The target was the ribosomal silencing factor RsfS from Coriobacteriia.

Target sequence: MAVTSLELAKTAAIAADQKKAEDILVLDLTGLSDVCDYFVICTGGNARLADAIVDEVREKVTANCGVRPISTEGRDGLNWILIDYGSVVVHVFQPEVRSYYRLERLWADAPRIELDIEGAMTSEIPCADLPEDALAPAFELSEDDLVDNLPESVDPTE

Starting nanobody, numbered sequentially along the chain: QVQLQESGGGLVQAGGSLRLSCAVSGSIFRIYAMDWYRQAPGKQRELVASLLLPSVTKYADSVKGRFTITRDNAKNTVYLQMNSLKPEDTAVYYCHAILSEADNPDDLYDYWGQGTQVTVSS

Co-folded model of the target and the binder:
């Protein structure tokens, strides 16, 4: 059978599951991105497990799909690893980064592919809001400051 | 000490164009994502455009087709080309990045710029 982007994504998800990845999710981007068809997102509970998940995904995608990644990013830190297969990108997170960045929330409008695997995501991961202090710590912008400090109808090229 | 510096904001007439730049400086190990947010007076900050490695982009519906996010990896700089500007686009635009520093490559943090004002007159 021909290997499709969906079959590649499912192979990666199954491989992650075989290494005890948690909250495994496949997002269908085919209506939303011109470059990427699927995200595979999962959680490895610690750095060693995350690294093992990456190894298993790469091994199984090579063995079953005959495809090697274009690149693998973040393997030196193991908090968020990206395995780029072109039309499929595999994301392996440790738990804190998974809940902080909220990649699946950014793409909440993408359909989710049903998975028949033990590690499939079955409930939403508790959300953490973006930190309010992620702005520069020196000040907080206010509506009054913005209005008072902005000239109206001024051409910036003058 | 990583810093994000926006530039390119200003006053422009409706239908005009601006190009925002965000340069990331400091001892950077790896950049994972670069984004643009905006905050209009009396509104919450909203995502405008996101660029995730390797080159996956996402746009707010209100700017899709008018705004384009790109980056120059050699300069650690992200751009927001804003065309067909509307008065509704008036806001402070903030650059945002998810990255790790050279001194702590294992740790990811998010960083914000100070913002640049974009004002679109009718």
């Amino acid at each position: 059978m021909a290997v499709t982007s969906l079959e590649l994504a499912k192979t990666a998800a199954i491989a992650a599951d075989q290494k005890k990845a948690e909250d495994i999710l496949v997002l269908d981007l085919t209506g939303l991105s011109d470059v990427c068809d699927y995200f595979v997102i999962c959680t490895g509970g610690n750095a060693r497990l995350a690294d093992a998940i990456v190894d298993e995904v790469r091994e199984k995608v090579t063995a079953n799909c005959g495809v090697r990644p274009i690149s693998t990013e973040g393997r030196d830190g193991l908090n968020w690893i990206l395995i780029d297969y072109g039309s499929v990108v595999v994301h392996v997170f440790q738990p804190e980064v998974r809940s902080y960045y909220r990649l699946e929330r950014l793409w909440a409008d993408a359909p989710r592919i049903e998975l028949d695997i033990e590690g499939a995501m079955t409930s939403e991961i508790p959300c953490a809001d973006l930190p309010e202090d992620a702005l520069a710590p020196a000040f907080e912008l206010s509506e009054d400051d913005l209005v008072d400090n902005l000239p109206e109808s001024v051409d910036p090229t003058e | 000490q990583v810093q994000l510096q926006e530039s390119g904001g200003g006053l422009v007439q409706a239908g005009g164009s601006l190009r925002l730049s965000c340069a990331v400086s400091g001892s950077i190990f790896r950049i994972y994502a670069m984004d643009w947010y905006r905050q209009a007076p009396g509104k919450q900050r909203e995502l405008v455009a996101s660029l995730l490695l390797p080159s996956v982009t996402k746009y707010a519906d209100s700017v899709k087709g008018r705004f384009t996010i790109t980056r120059d990896n050699a300069k650690n700089t992200v751009y927001l080309q804003m065309n067909s500007l509307k008065p509704e686009d008036t806001a402070v635009y903030y650059c945002h990045a998810i990255l790790s520093e050279a001194d702590n490559p294992d740790d990811l943090y998010d960083y914000w710029g100070q913002g640049t004002q974009v004002t679109v007159s009718s």

Nothing was measured: all structures and effects on binding were predicted by a model.

The first mutant carried L108S in the binder's CDR3, where leucine had rested against target W80 and V97. Against the parent sequence, meaning the best design so far, it lost on predicted affinity. No reliable pose emerged, perhaps because serine was too small and polar to cover this hydrophobic patch.

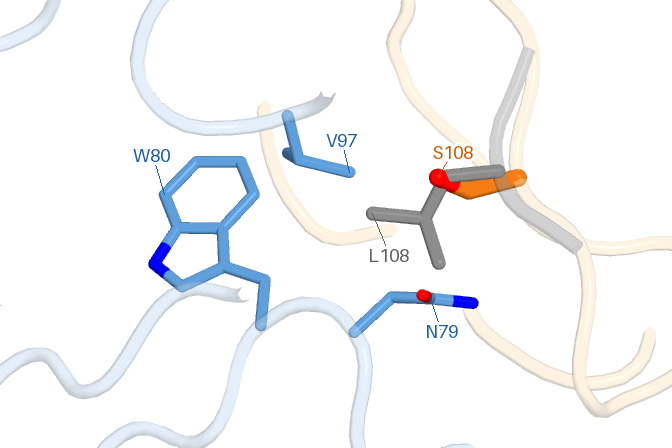
L108S overlaid on the earlier pose near target N79, W80 and V97, with the old side chain gray, the new orange and target residues blue. The close-ups each come from a single predicted structure, whose polar contacts are dashed; the description keeps to bonds found in a majority of the models.

The next mutant combined F29Y, R30D, V56T and D106I. F29 had touched target D76, R30 had formed salt bridges to target E73 and D76, V56 had met target F39 and W107, and D106 had contacted target G77 and N79. Its computed binding was inferior to that of the parent sequence, and its pose was uncertain. Charge repulsion at position 30 was plausible, but no swap was isolated.

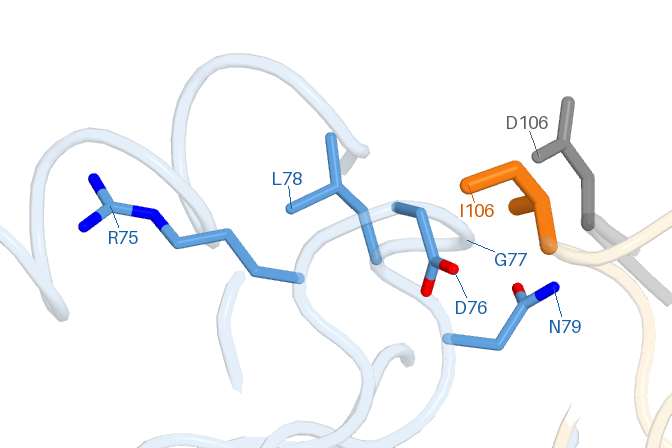
D106I overlaid on the earlier pose near target D76, G77 and N79.

D107T replaced a CDR3 aspartate that only grazed target N79. The modelled complex appeared about as stable as that of the parent sequence, which was retained. Threonine found no steady contact, suggesting that this side chain contributed little.

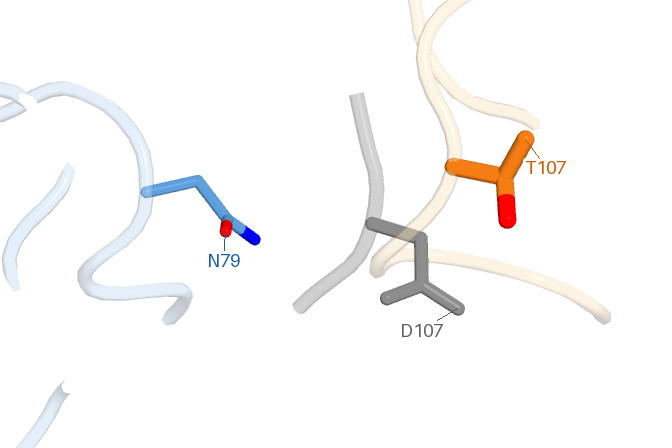
D107T beside target N79.

Y32G, K58Y, P105N and L108W came together. Y32 had lain against target W80 and L82, K58 against target L106, W107 and D109, and L108 against target W80 and V97, while P105 had brushed target G77. The set underperformed the parent sequence in the prediction and could not be placed reliably. A lost ring, a lost charge or crowding could each have contributed.

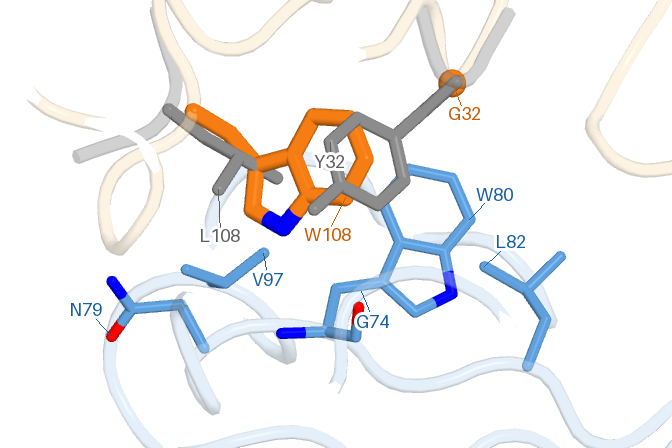
L108W and Y32G overlaid on the earlier pose near target W80, L82 and V97.

K58Q changed only the CDR2 lysine, which lay along target L106 and W107 and formed a salt bridge with target D109. The mutant lost to the parent sequence on predicted affinity, with no dependable pose. Glutamine is shorter and neutral, so the lysine's reach or charge probably mattered.

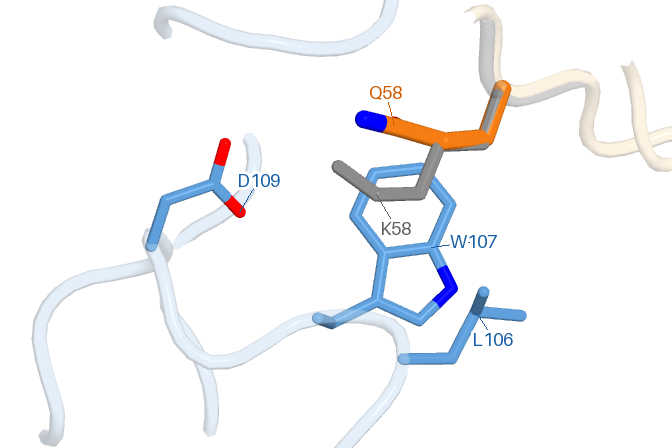
K58Q overlaid on the earlier pose near target L106, W107 and D109.

D106E lengthened a CDR3 residue that touched target G77 and made a backbone hydrogen bond to target N79. Computed binding was indistinguishable from that of the parent sequence, and the swap was dropped. The G77 contact disappeared but the backbone bond survived, which may explain the tolerance.

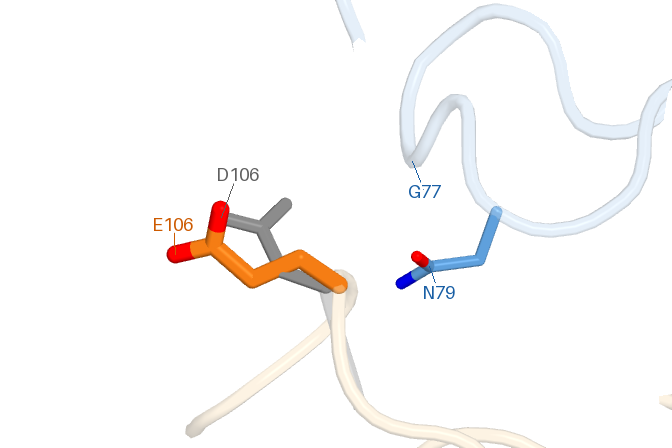
D106E near target G77 and N79, with the old binder overlaid on the new pose.

Y32W enlarged the CDR1 ring that sat against target W80 and L82. With it, the modelled complex appeared more stable, and the mutant became the parent sequence. In a shifted pose, tryptophan kept both contacts and reached target G74, which binder R30 ceased to touch. The broader ring probably covered this largely nonpolar surface more fully.

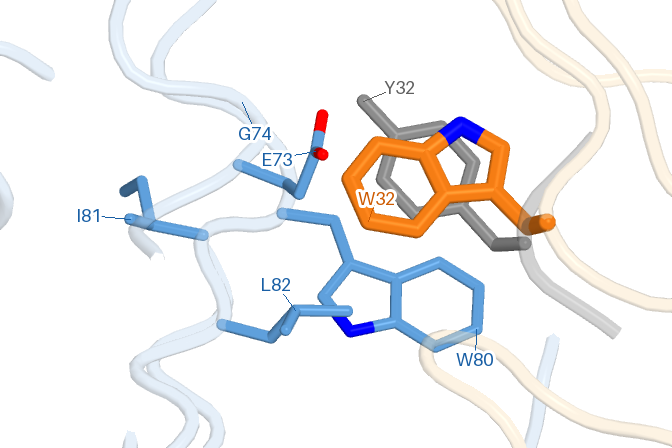
Y32W among target G74, W80 and L82.

A33M altered the neighbouring alanine, which by then only skimmed target Y101. This swap outperformed the parent sequence in the prediction and was kept. Methionine reached target L106; as the pose moved, binder H96 gained target A138, and target Y101 exchanged binder L52 for L108. A flexible hydrophobic chain may have filled space that alanine left empty.

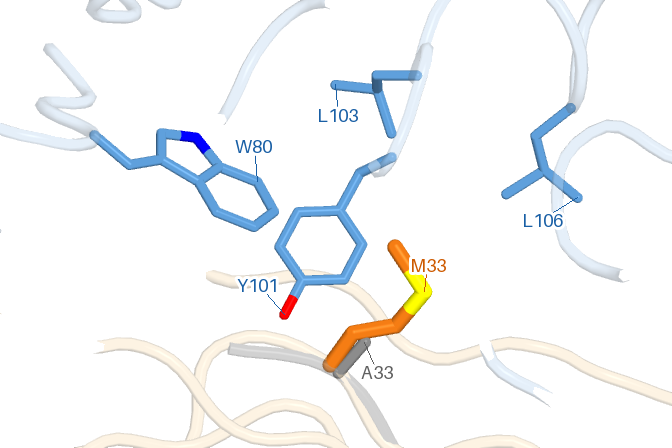
A33M among target Y101, L103 and L106.

P54F replaced a CDR2 proline nestled against target D84 and V89. Against the parent sequence, it lost on predicted affinity. Phenylalanine only brushed target L82 and D84, and binder L52 lost target L103, although binder W32 and L53 gained target E73. The compact proline probably fitted or shaped this loop better.

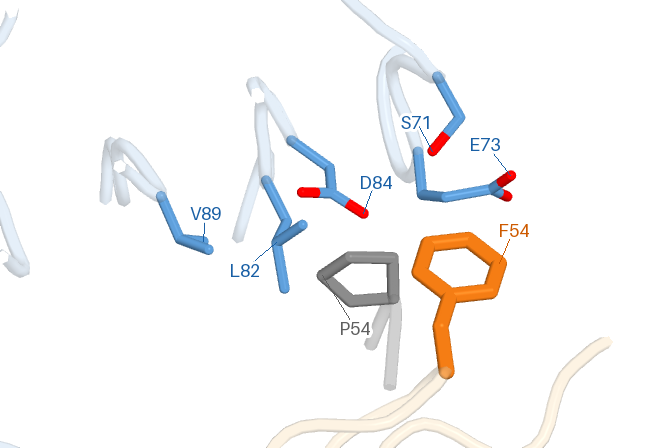
P54F near target L82, D84 and V89.

F29S removed a CDR1 ring that leaned on target D76. Set against the parent sequence, its computed binding was far superior, and it was carried forward. Serine scarcely touched D76, while binder R30 settled against target E73 in a shifted pose. A small polar residue may have suited this acidic surface, but the contacts did not explain so large a gain.

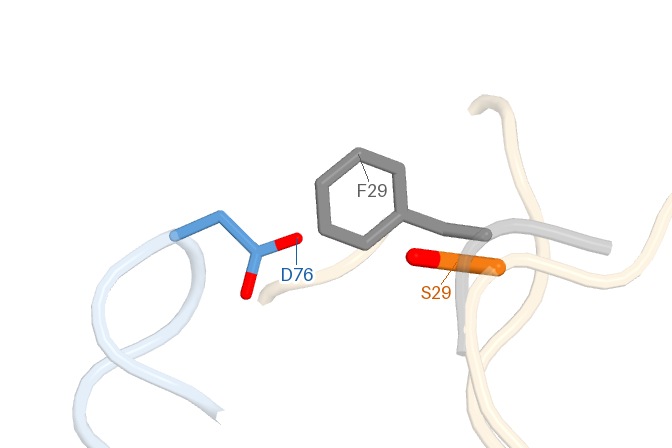
F29S beside target D76.

D106S shortened the CDR3 residue whose backbone bonded to target N79. The modelled complex appeared about as stable as before, so the parent sequence stood. Serine preserved the bond and touched target G77, again suggesting that the backbone mattered more than the charge.

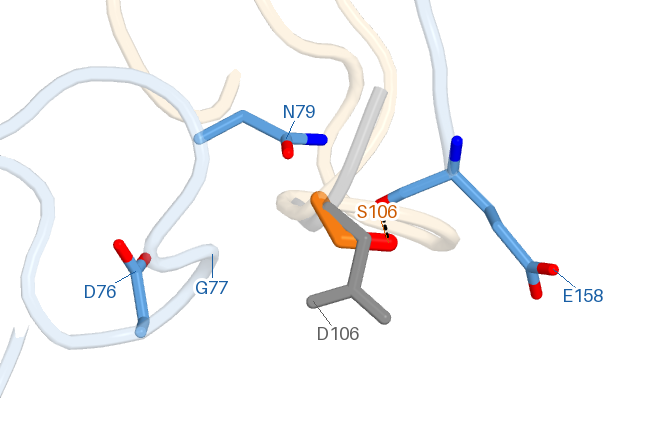
D106S near target G77 and N79.

L53S replaced a CDR2 leucine lying against target E73 and L82. In the prediction it underperformed the parent sequence by a wide margin. Serine made only glancing contact with target E73, L82 and H91. With no other contacts changed, lost nonpolar packing was the likely cause.

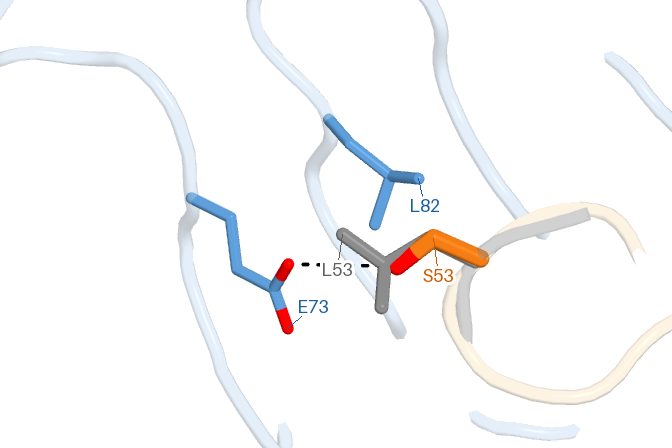
L53S beside target E73 and L82.

R30F exchanged the CDR1 arginine that paired with target E73 and D76. The mutant fell behind the parent sequence on predicted affinity. Phenylalanine still touched E73, but both salt bridges vanished. New contacts elsewhere, including a hydrogen bond from binder W32 to the backbone of target W80, apparently could not compensate.

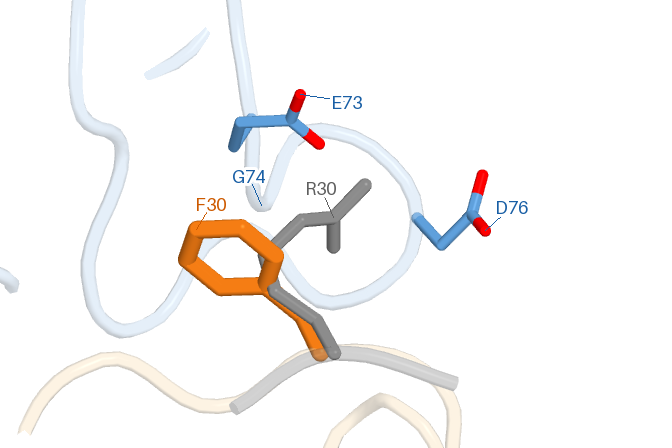
R30F near target E73, G74 and D76.

Another mutant joined T57A in CDR2 with I98V, D106S and D107P in CDR3. T57 and D107 had grazed target W107 and N79 respectively, I98 had met target Y101, and the D106 backbone had bonded to target N79. Its computed binding was superior, and all four swaps entered the parent sequence.

S106 added packing and a hydrogen bond to the backbone of target G77, plus another hydrogen bond to target N79; the other three kept their contacts. Since D106S alone had tied, proline may have stiffened the loop and positioned the serine, though no single swap could be credited.

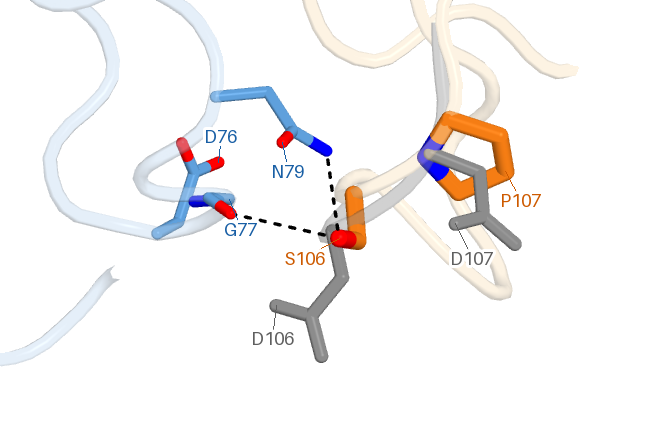
D106S and D107P near target D76, G77 and N79.

S50A removed a hydroxyl from a CDR2 residue at the fringe of target L106. The modelled complex appeared about as stable as that of the parent sequence, and the swap was not adopted. Alanine remained just as peripheral. Binder M33, L52 and P107 gained contacts while S106 lost its hydrogen bond to target G77, changes that may have offset one another.

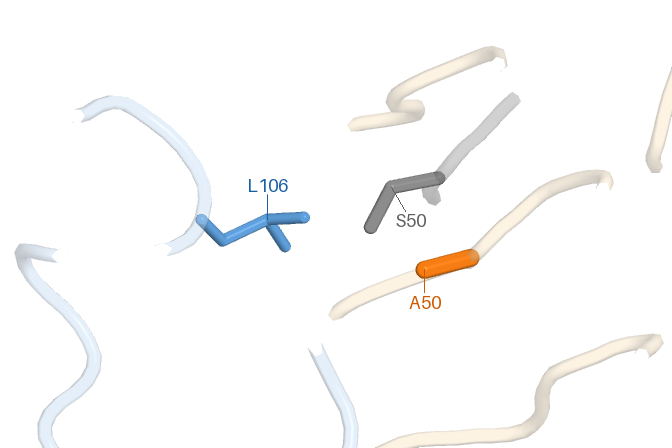
S50A beside target L106.

D110F replaced a CDR3 aspartate that both touched and hydrogen-bonded to target Y100 and Y101. It was predicted to underperform the parent sequence. Phenylalanine still met both tyrosines but made neither bond, and binder L53 lost target L82. These rings apparently favored a polar partner here over another ring.

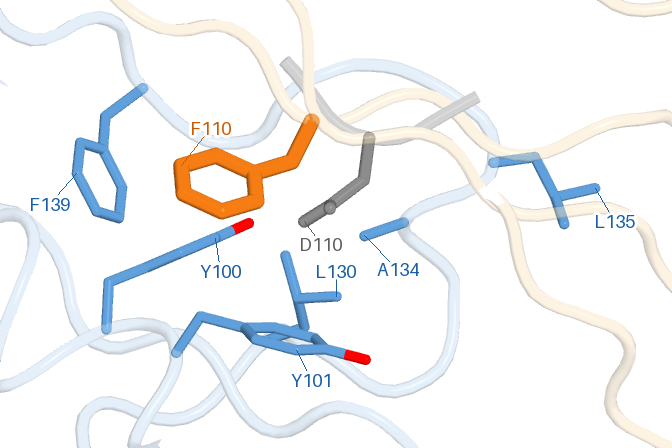
D110F near target Y100 and Y101.

R30Y, S50N, K58H and P105H were introduced together. R30 had formed salt bridges to target E73 and D76, and K58 to target D109; S50 had skimmed target L106, and P105 had rested on target D76. Computed binding was far inferior to that of the parent sequence. All those salt bridges disappeared, as did binder S106's backbone-mediated bonds, although H58 bonded to the backbone of target L106. Charge loss was a likely contributor, consistent with R30F and K58Q.

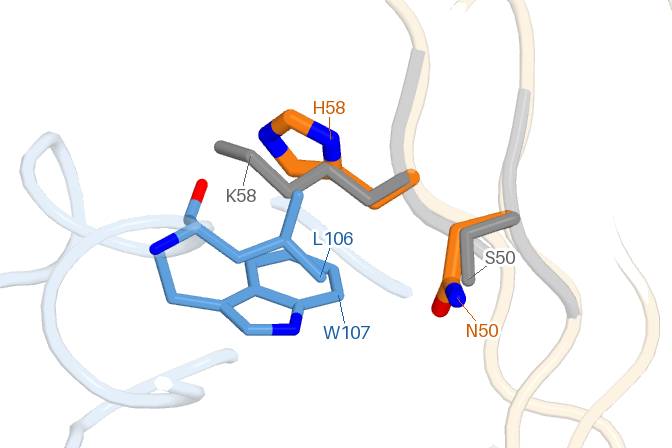
K58H and S50N near target L106 and W107, with the old binder overlaid on the new pose.

The best design carried F29S, Y32W, A33M, T57A, I98V, D106S and D107P. It had a confidently modelled interface and was predicted to bind far better than the starting nanobody.

Its sequence: QVQLQESGGGLVQAGGSLRLSCAVSGSISRIWMMDWYRQAPGKQRELVASLLLPSVAKYADSVKGRFTITRDNAKNTVYLQMNSLKPEDTAVYYCHAVLSEADNPSPLYDYWGQGTQVTVSS

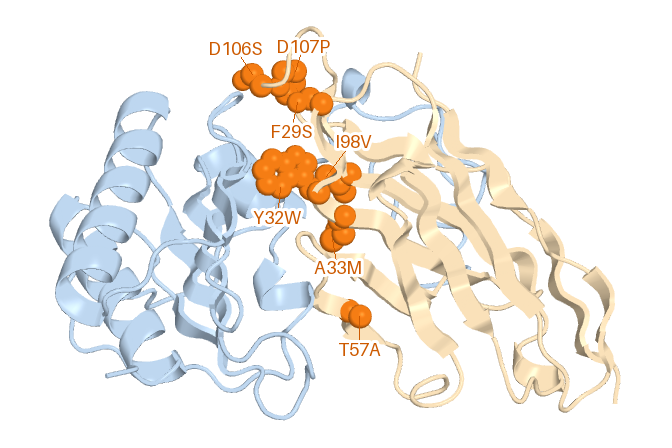
The whole final complex, with the target pale blue, the binder pale orange and the changed side chains as orange spheres.

The predictions favored a hydrophobic centre: a broad ring at binder position 32 against target G74 and W80, leucine at 53 against target L82, and leucine at 108 against target W80, V97 and Y101. Methionine at 33 and a compact proline at 54 were also preferred, while binder L52 and V56 covered target F39.

Around that centre, they favored complementary polar groups: binder R30 facing target E73 and D76, binder K58 facing target D109, and binder D110 bonding to target Y100 and Y101. Serine suited position 29, where it ultimately hydrogen-bonded to target D76, whereas serine at 106 accompanied a gain only alongside other swaps. The changes to avoid were neutralizing binder positions 30, 58 or 110, shrinking 53 or 108 to serine, and placing a bulky ring at 29 or 54.